The target is 4a-hydroxytetrahydrobiopterin dehydratase, an enzyme that helps recycle a pterin cofactor. Its site is a mostly helical surface of charged and nonpolar side chains, and the binder is a nanobody. All structures and outcomes here are computed, and none has been measured.

Target sequence: MALDAADAAIAALAGWSRQDEKWMQGSYRFSTFPAAIAFVDRVAEIAEAMNHHPFIAIDYKKVTLRLTTWHAGGLTELDLESARRYNEIYETSIPARG

Starting nanobody: EVQLVESGGGLVQAGESLRLSCAASGSLDKILEMGWYRQPPGKQREGVAAISYTGITFYAESVKGRFAISKANAKNTVYLQMNSLRPEDTAVYYCKVIGLFDSYWGQGTQVTVSS

Modelled complex:
């Protein structure tokens, strides 16, 4: 997708920014490490369901997700939809895996 | 259009149980996650429980061990079994469904727990 179109869409995504021509990145902070891990577990379930997987970095209570579409050589609407879903689960955080 | 129909709320005494149901119907895309949220009187809405695409469950600490979320995939229905209810569980309970392209909320069902 065109970089200006990607930038316009990413501007509406709290906590996300374009890192280069191919990648966007979002960060999420938590009050506890178990809450960060629970969020990562929900991300993984969404990623499997979408068959579209972010790079996931966990730095204690901070989770960083990086998105691109490999076969498209850059950002696509699938990256944007993924980020929207991840923001939704962050906004209604459920801190413990059952 | 997608519709979520919640049921099972009501007035109960502390220590009793309730079971909430939420059936999703209409032009649904792939369901990524289903969950229950609640808004206690005078408070912000908070997450209660969620169940993932593959059936992994997540709970708020305040309900863990007392509440159980489950689903029936063939019916696009999510359930919340609420045991050992406390007055602090009093809230409007909302169903939420996260789809591929959009998310949907139910209208809410009142749960009131008296001491």
């Amino acid at each position: 997708m065109a970089l200006d179109a990607a930038d316009a869409a990413i501007a509406a995504l709290a906590g996300w920014s374009r890192q280069d021509e191919k990648w966007m990145q979002g960060s999420y902070r938590f009050s506890t490490f178990p809450a960060a891990i629970a969020f990562v577990d929900r991300v993984a379930e969404i990623a499997e369901a979408m068959n579209h997987h972010p790079f996931i970095a966990i730095d204690y209570k901070k989770v960083t997700l990086r998105l691109t579409t490999w076969h498209a050589g850059g950002l696509t609407e699938l990256d944007l939809e993924s980020a929207r879903r991840y923001n939704e689960i962050y906004e209604t955080s459920i801190p413990a895996r059952g | 259009e997608v519709q979520l129909v919640e049921s099972g709320g009501g007035l109960v005494q502390a220590g009793e149980s309730l079971r909430l149901s939420c059936a999703a119907s209409g032009s649904l895309d792939k369901i990524l996650e289903m969950g229950w949220y609640r808004q206690p009187p005078g408070k912000q809405r908070e997450g209660v429980a969620a169940i993932s695409y593959t059936g992994i469950t997540f709970y708020a600490e305040s309900v863990k061990g007392r509440f159980a979320i489950s689903k029936a995939n063939a019916k696009n229905t999510v359930y919340l079994q609420m045991n050992s209810l406390r007055p602090e569980d009093t809230a409007v309970y909302y169903c939420k469904v996260i789809g591929l392209f959009d998310s949907y909320w139910g209208q809410g069902t009142q749960v009131t727990v008296s001491s």

Numbering runs sequentially along each chain rather than following an antibody scheme. At the start, the binder's CDR1 loop meets target R42, I46, A49 and M50. CDR2 gathers around target E45, while CDR3 reaches target M50, E81, R85 and E88. Each step changes the best design so far and is compared with it.

Step 1. What happens with T57A and F58N in CDR2?

Prediction: The pair is expected to reduce affinity. Binder F58 rested against target D41, R42 and R97, whereas the smaller asparagine only grazes R42 and I94. Position 57 loses its backbone hydrogen bond to target G98, and binder K30 its bond to target A49. Losing the ring's broad surface is one plausible cause.

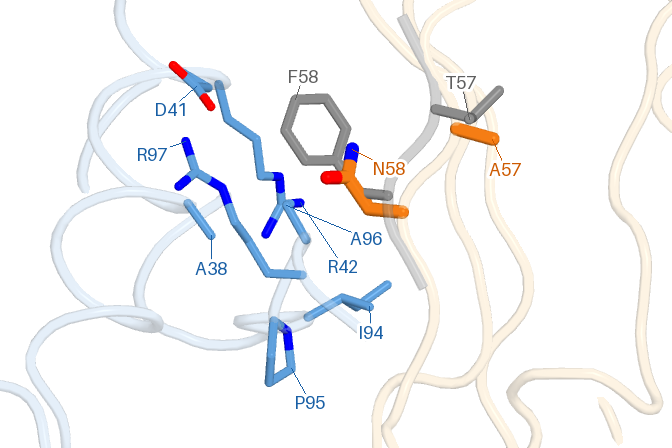
F58N and T57A near target D41, R42 and R97, with old side chains gray, new ones orange and target residues blue. The close-ups each come from a single predicted structure, whose polar contacts are dashed; the text counts only contacts that most of the models share.

Step 2. How do I56V in CDR2 and I98L in CDR3 fare?

Prediction: Predicted binding is essentially unchanged, and neither is kept. Valine stays against target E45 but lets go of R97. Leucine settles against target I46, R85 and E88, where isoleucine made only light contact. A gain and a loss may cancel.

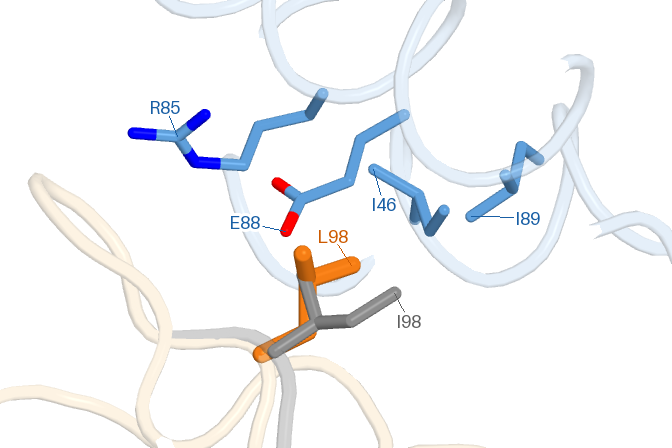
I98L beside target I46, R85, E88 and I89.

Step 3. What follows from L32Y in CDR1 and A50Y in CDR2?

Prediction: The variant comes out far behind, with no reliable placement on the target. Binder L32 nestled among target I46, A49, M50 and R85, and binder A50 lay near target R42 and I94. Either tyrosine may be too bulky.

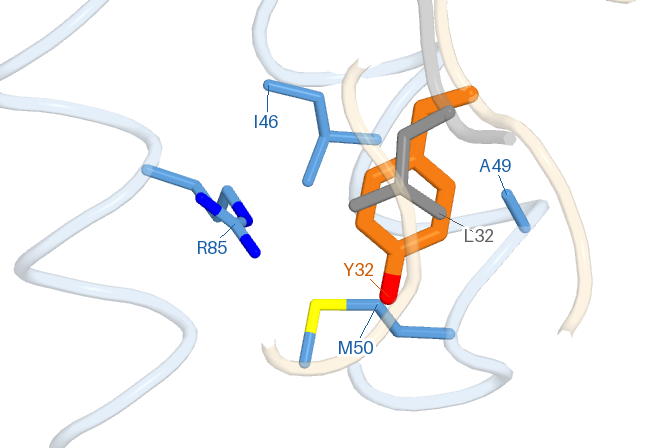
L32Y by target I46, A49, M50 and R85.

Step 4. What about T54S in CDR2 with I98L and G99A in CDR3?

Prediction: Predicted binding is improved, and all three are carried forward. Serine keeps a hydrogen bond to target E45 but gives up threonine's packing and backbone bond. Leucine again fits against target I46, R85 and E88, while alanine, like glycine, only brushes R85. Leucine's fit may contribute, though it brought no net gain alongside I56V.

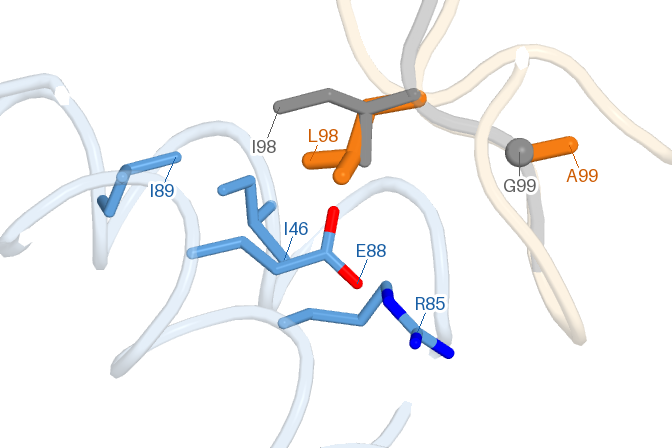
I98L and G99A near target I46, R85 and E88.

Step 5. How does the binder respond to E33R in CDR1 with L98K and S103N in CDR3?

Prediction: The set is computed to be strongly unfavorable, leaving the binding position uncertain. Binder E33 formed a salt bridge with target R42, which arginine would probably repel. Lysine puts charge where leucine met target I46 and R85, and asparagine replaces a hydrogen bond to target E88 with a contact that cannot be determined.

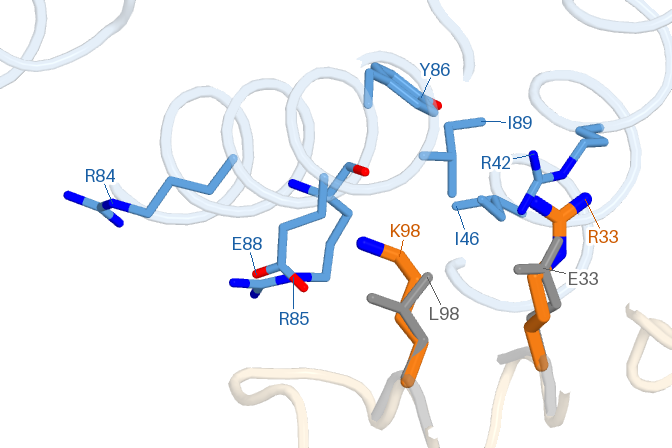
L98K and E33R laid onto the earlier pose, near target R42, I46, R85 and E88.

Step 6. What do Y53F in CDR2 and L98N in CDR3 do?

Prediction: They are expected to hurt greatly. Phenylalanine covers target A49 as tyrosine did. Asparagine hydrogen bonds to target R85 but abandons I46 and E88. Despite new contacts elsewhere, binder Y37 and S103 lose their bonds to target T92 and E88. A polar bond seems a poor trade for leucine's packing.

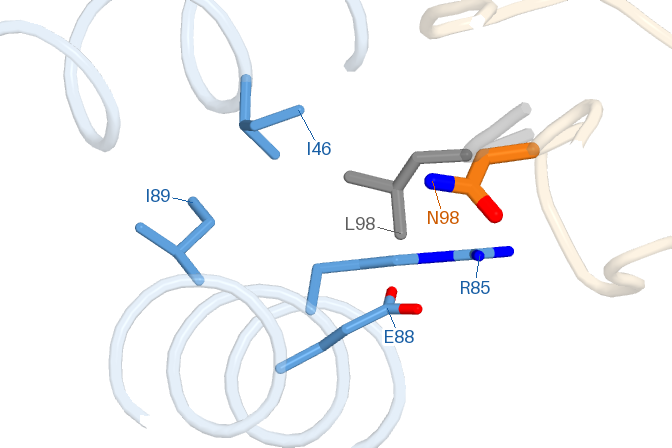
L98N among target I46, R85 and E88.

Step 7. And E33L in CDR1 with D102P in CDR3?

Prediction: Predicted binding is sharply reduced, and no dependable complex emerges. Leucine cannot form the salt bridge to target R42. Binder D102 hardly met target R85, but proline could reshape its loop, so either change may be responsible.

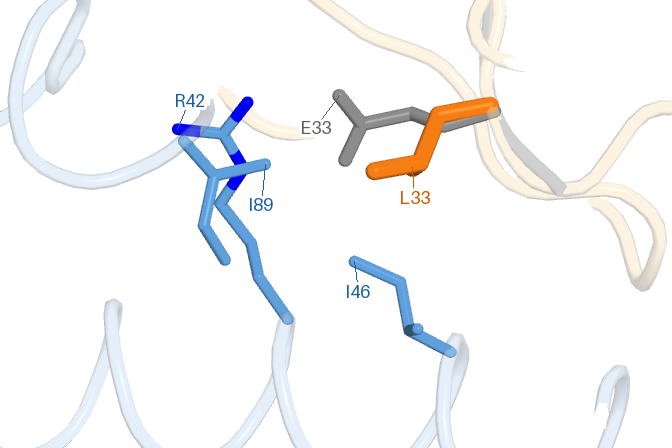
E33L overlaid on the earlier pose, beside target R42, I46 and I89.

Step 8. What comes of K30V in CDR1 with S54K and Y59F in CDR2?

Prediction: These are expected to reduce affinity greatly. Valine loses lysine's packing and hydrogen bond at target A49. K54 leans on target E45 without serine's hydrogen bond or a salt bridge, so opposite charges need not pair. F59 loses a faint contact with target I94, and binder F58 and L98 also shed contacts.

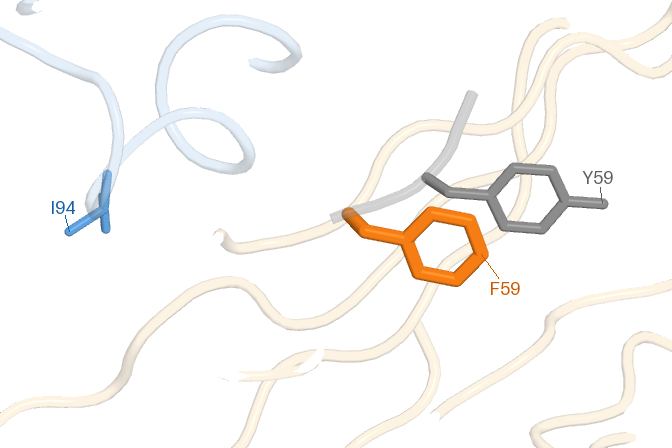
Y59F near target I94.

Step 9. How do F58M in CDR2 and L100A and F101R in CDR3 compare?

Prediction: They come out far behind. Methionine contacts target R42 and R97 but leaves D41. Alanine gives up leucine's hold on target M50 and its backbone bond to R85, and arginine only skims target E81, where phenylalanine sat firmly. The thinner packing probably matters.

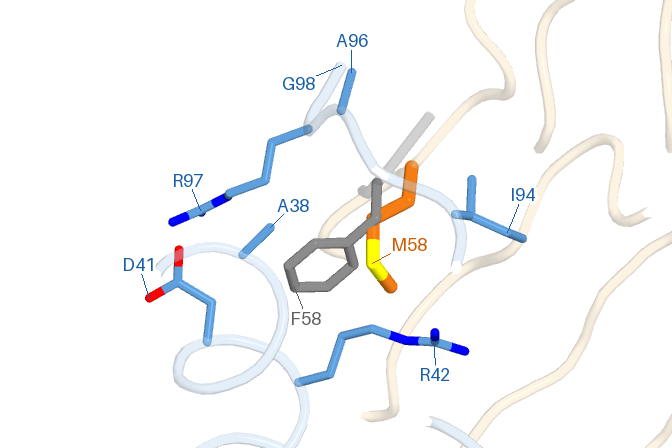
F58M near target D41, R42 and R97.

Step 10. What about L32I, F58Y and L100H, one in each CDR?

Prediction: The combination is computed to be very unfavorable. Isoleucine keeps target I46, A49 and M50 but loses R85. Tyrosine trades packing against target D41 for a hydrogen bond, and histidine preserves leucine's contacts with target M50 and R85. Binder A99 gains a bond and Y37 loses one. These modest shifts do not explain so large a drop.

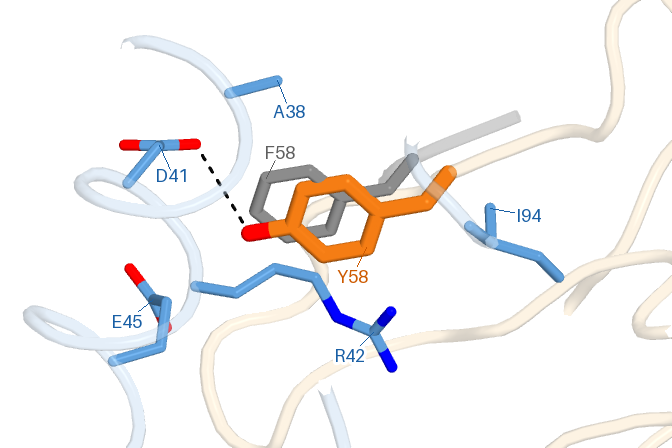
F58Y beside target D41, R42 and E45.

Step 11. What is the effect of L98F and L100Q in CDR3?

Prediction: Predicted binding is reduced. Phenylalanine adds target I89 to leucine's contacts. Glutamine stays on target M50 but loses the backbone bond to R85, which bonds to binder A99, D102 and S103 instead. Binder Y37 loses its bond to target T92. Added contacts do not guarantee a better prediction.

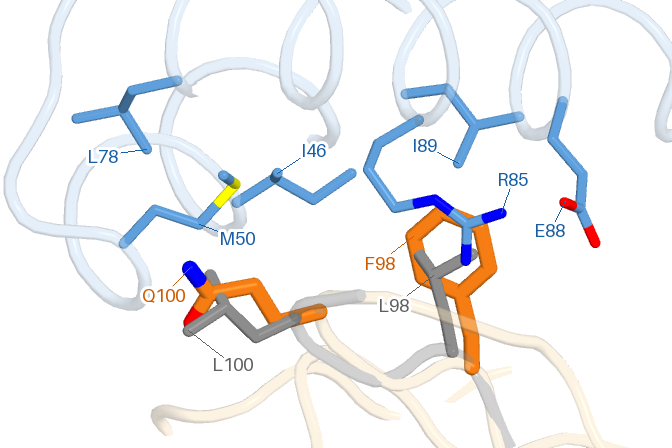
L98F and L100Q among target I46, M50, R85 and I89.

Step 12. How do L32Y, F58Q and L100F fare across the CDRs?

Prediction: They are expected to hurt badly, and the binder finds no convincing position. Rings replace both leucines on target M50, possibly crowding it, while glutamine removes the ring against target D41 and R42. L32Y also featured in step 3, but again has company.

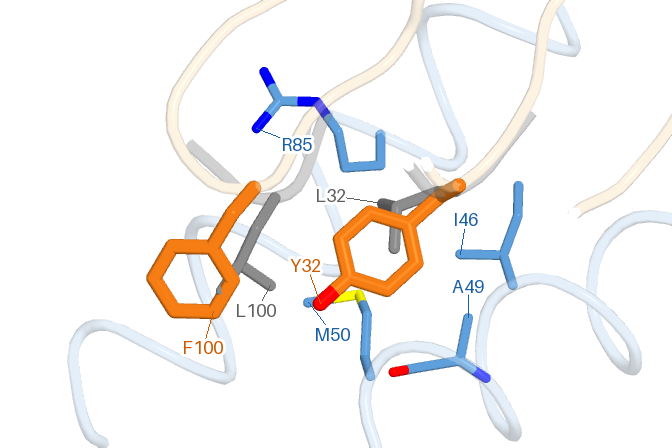
L32Y and L100F placed on the earlier pose, around target I46, A49, M50 and R85.

Step 13. What happens with K96L and L98I in CDR3?

Prediction: This pair comes out behind. Binder K96 forms a salt bridge with target E88 in the best design so far, and leucine makes no lasting contact. Isoleucine at 98 withdraws from target I46 and only brushes R85, E88 and I89. Both losses could count.

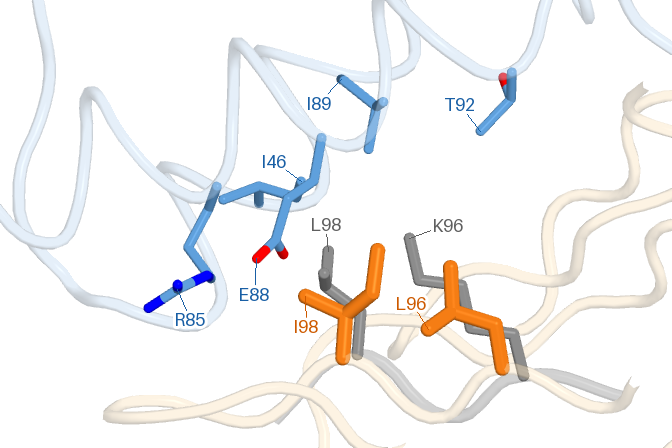
L98I and K96L near target I46, R85, E88 and T92.

Step 14. What do I56K in CDR2 and K96R in CDR3 bring?

Prediction: They are expected to enhance affinity, and both are kept. Lysine holds isoleucine's place against target E45 and adds a salt bridge to D41, a plausible source of the gain. Arginine preserves the bridge to target E88. Binder A60 and A99 gain contacts with target I94 and R85, while binder Y37 loses its bond to target T92 and L98 leaves target I46.

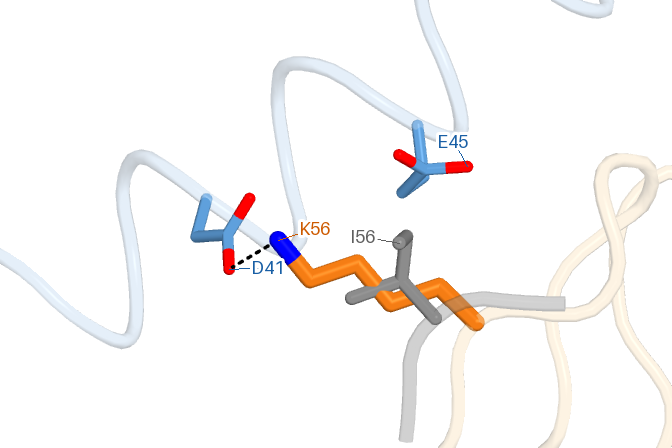
I56K beside target D41 and E45.

Step 15. What follows from R96M and L100Y in CDR3?

Prediction: The pair is computed to be unfavorable. Methionine loses the salt bridge to target E88, and the contacts binder A60 and A99 just gained disappear. Tyrosine keeps leucine's contacts and adds target L78. Together with step 13, this suggests that position 96 benefits from positive charge.

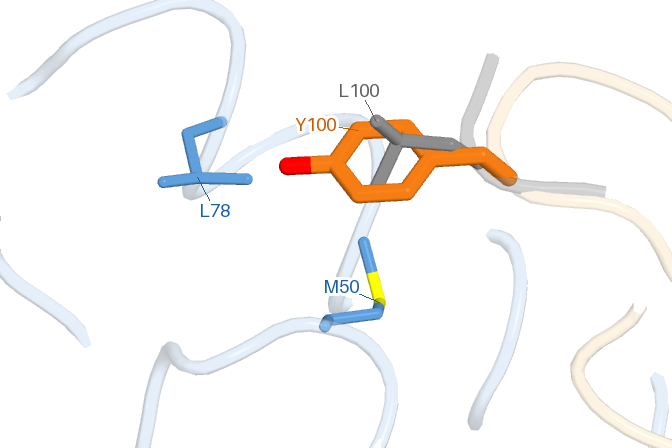
L100Y by target M50 and L78.

Step 16. What about E33D in CDR1 and T57P in CDR2?

Prediction: The variant comes out ahead and becomes the best design so far. The shorter aspartate retains the salt bridge to target R42. Neither threonine nor proline at 57 steadily contacts the target here, and binder L32 and A60 let go of target I46 and I94. The contacts do not explain the gain, though proline might steady CDR2.

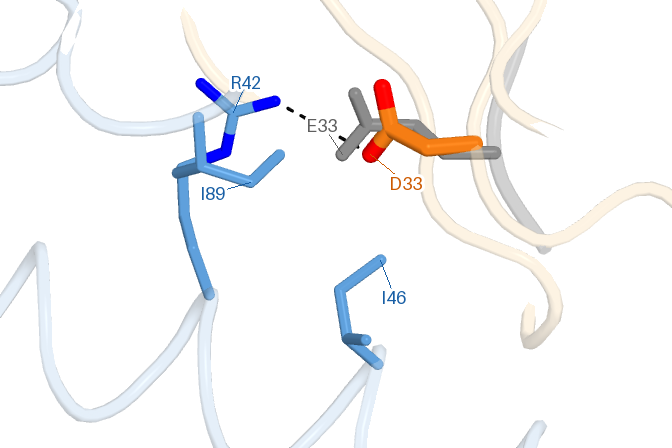
E33D near target R42, I46 and I89.

Step 17. How do L32G in CDR1 and L100I and D102Y in CDR3 fare?

Prediction: Predicted binding is greatly reduced, with no trustworthy pose. Glycine removes the side chain that covered target A49, M50 and R85. Isoleucine alters the shape facing target M50, and tyrosine adds bulk near target E81 and R85. Any of these could unsettle the fit.

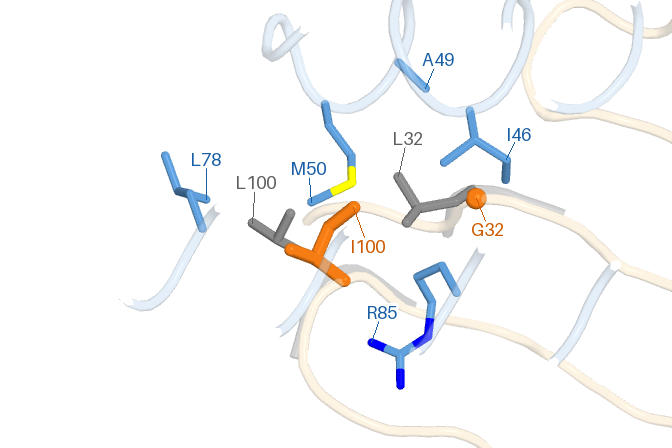
L100I and L32G overlaid on the earlier pose, near target A49, M50 and R85.

Step 18. What comes of D33R in CDR1 and S52T in CDR2?

Prediction: They are expected to hurt severely, and the binder cannot be placed reliably. As in step 5, arginine would face target R42 with a like charge. Threonine adds a methyl group where serine fitted against target E45 and hydrogen bonded to it.

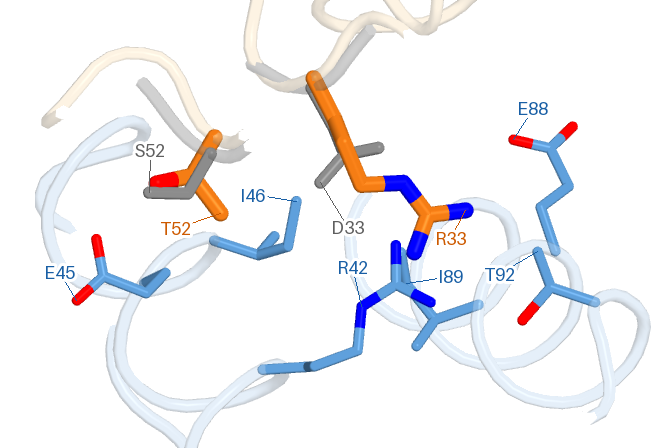
D33R and S52T laid onto the earlier pose, near target R42 and E45.

The best design overall comes from step 16 and carries E33D, T54S, I56K, T57P, K96R, I98L and G99A. Its interface is confidently modelled, and its predicted binding is far better than the start's.

Final nanobody: EVQLVESGGGLVQAGESLRLSCAASGSLDKILDMGWYRQPPGKQREGVAAISYSGKPFYAESVKGRFAISKANAKNTVYLQMNSLRPEDTAVYYCRVLALFDSYWGQGTQVTVSS

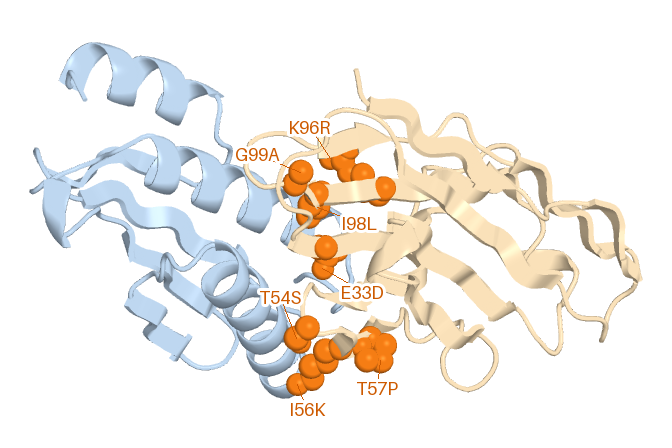
The final complex, with the target pale blue, the binder pale orange and side chains that differ from the start as orange spheres.

Since changes always came in groups, the lessons for single positions are inferences. The predictions favor matched charges: an acid at binder 33 for target R42, lysine at 56 for target D41, and arginine or lysine at 96 for target E88. They also favor small hydroxyl side chains at binder 52 and 54 for target E45, and at 103 for target E88.

For packing, they favor leucines at binder 32 and 100 over target M50, leucine at 98 beside target E88, and phenylalanine at 58 against target D41 and R42. The best design also keeps binder K30 and Y53 on target A49, F101 on target E81, framework Y37 and G47 on target T92, and backbone bonds from binder 99 and 100 to target R85. The predictions argue against removing or reversing the charge at 33, neutralizing 96, putting polar side chains at 98, and replacing L32, F58 or L100, even when the replacement offers an extra contact.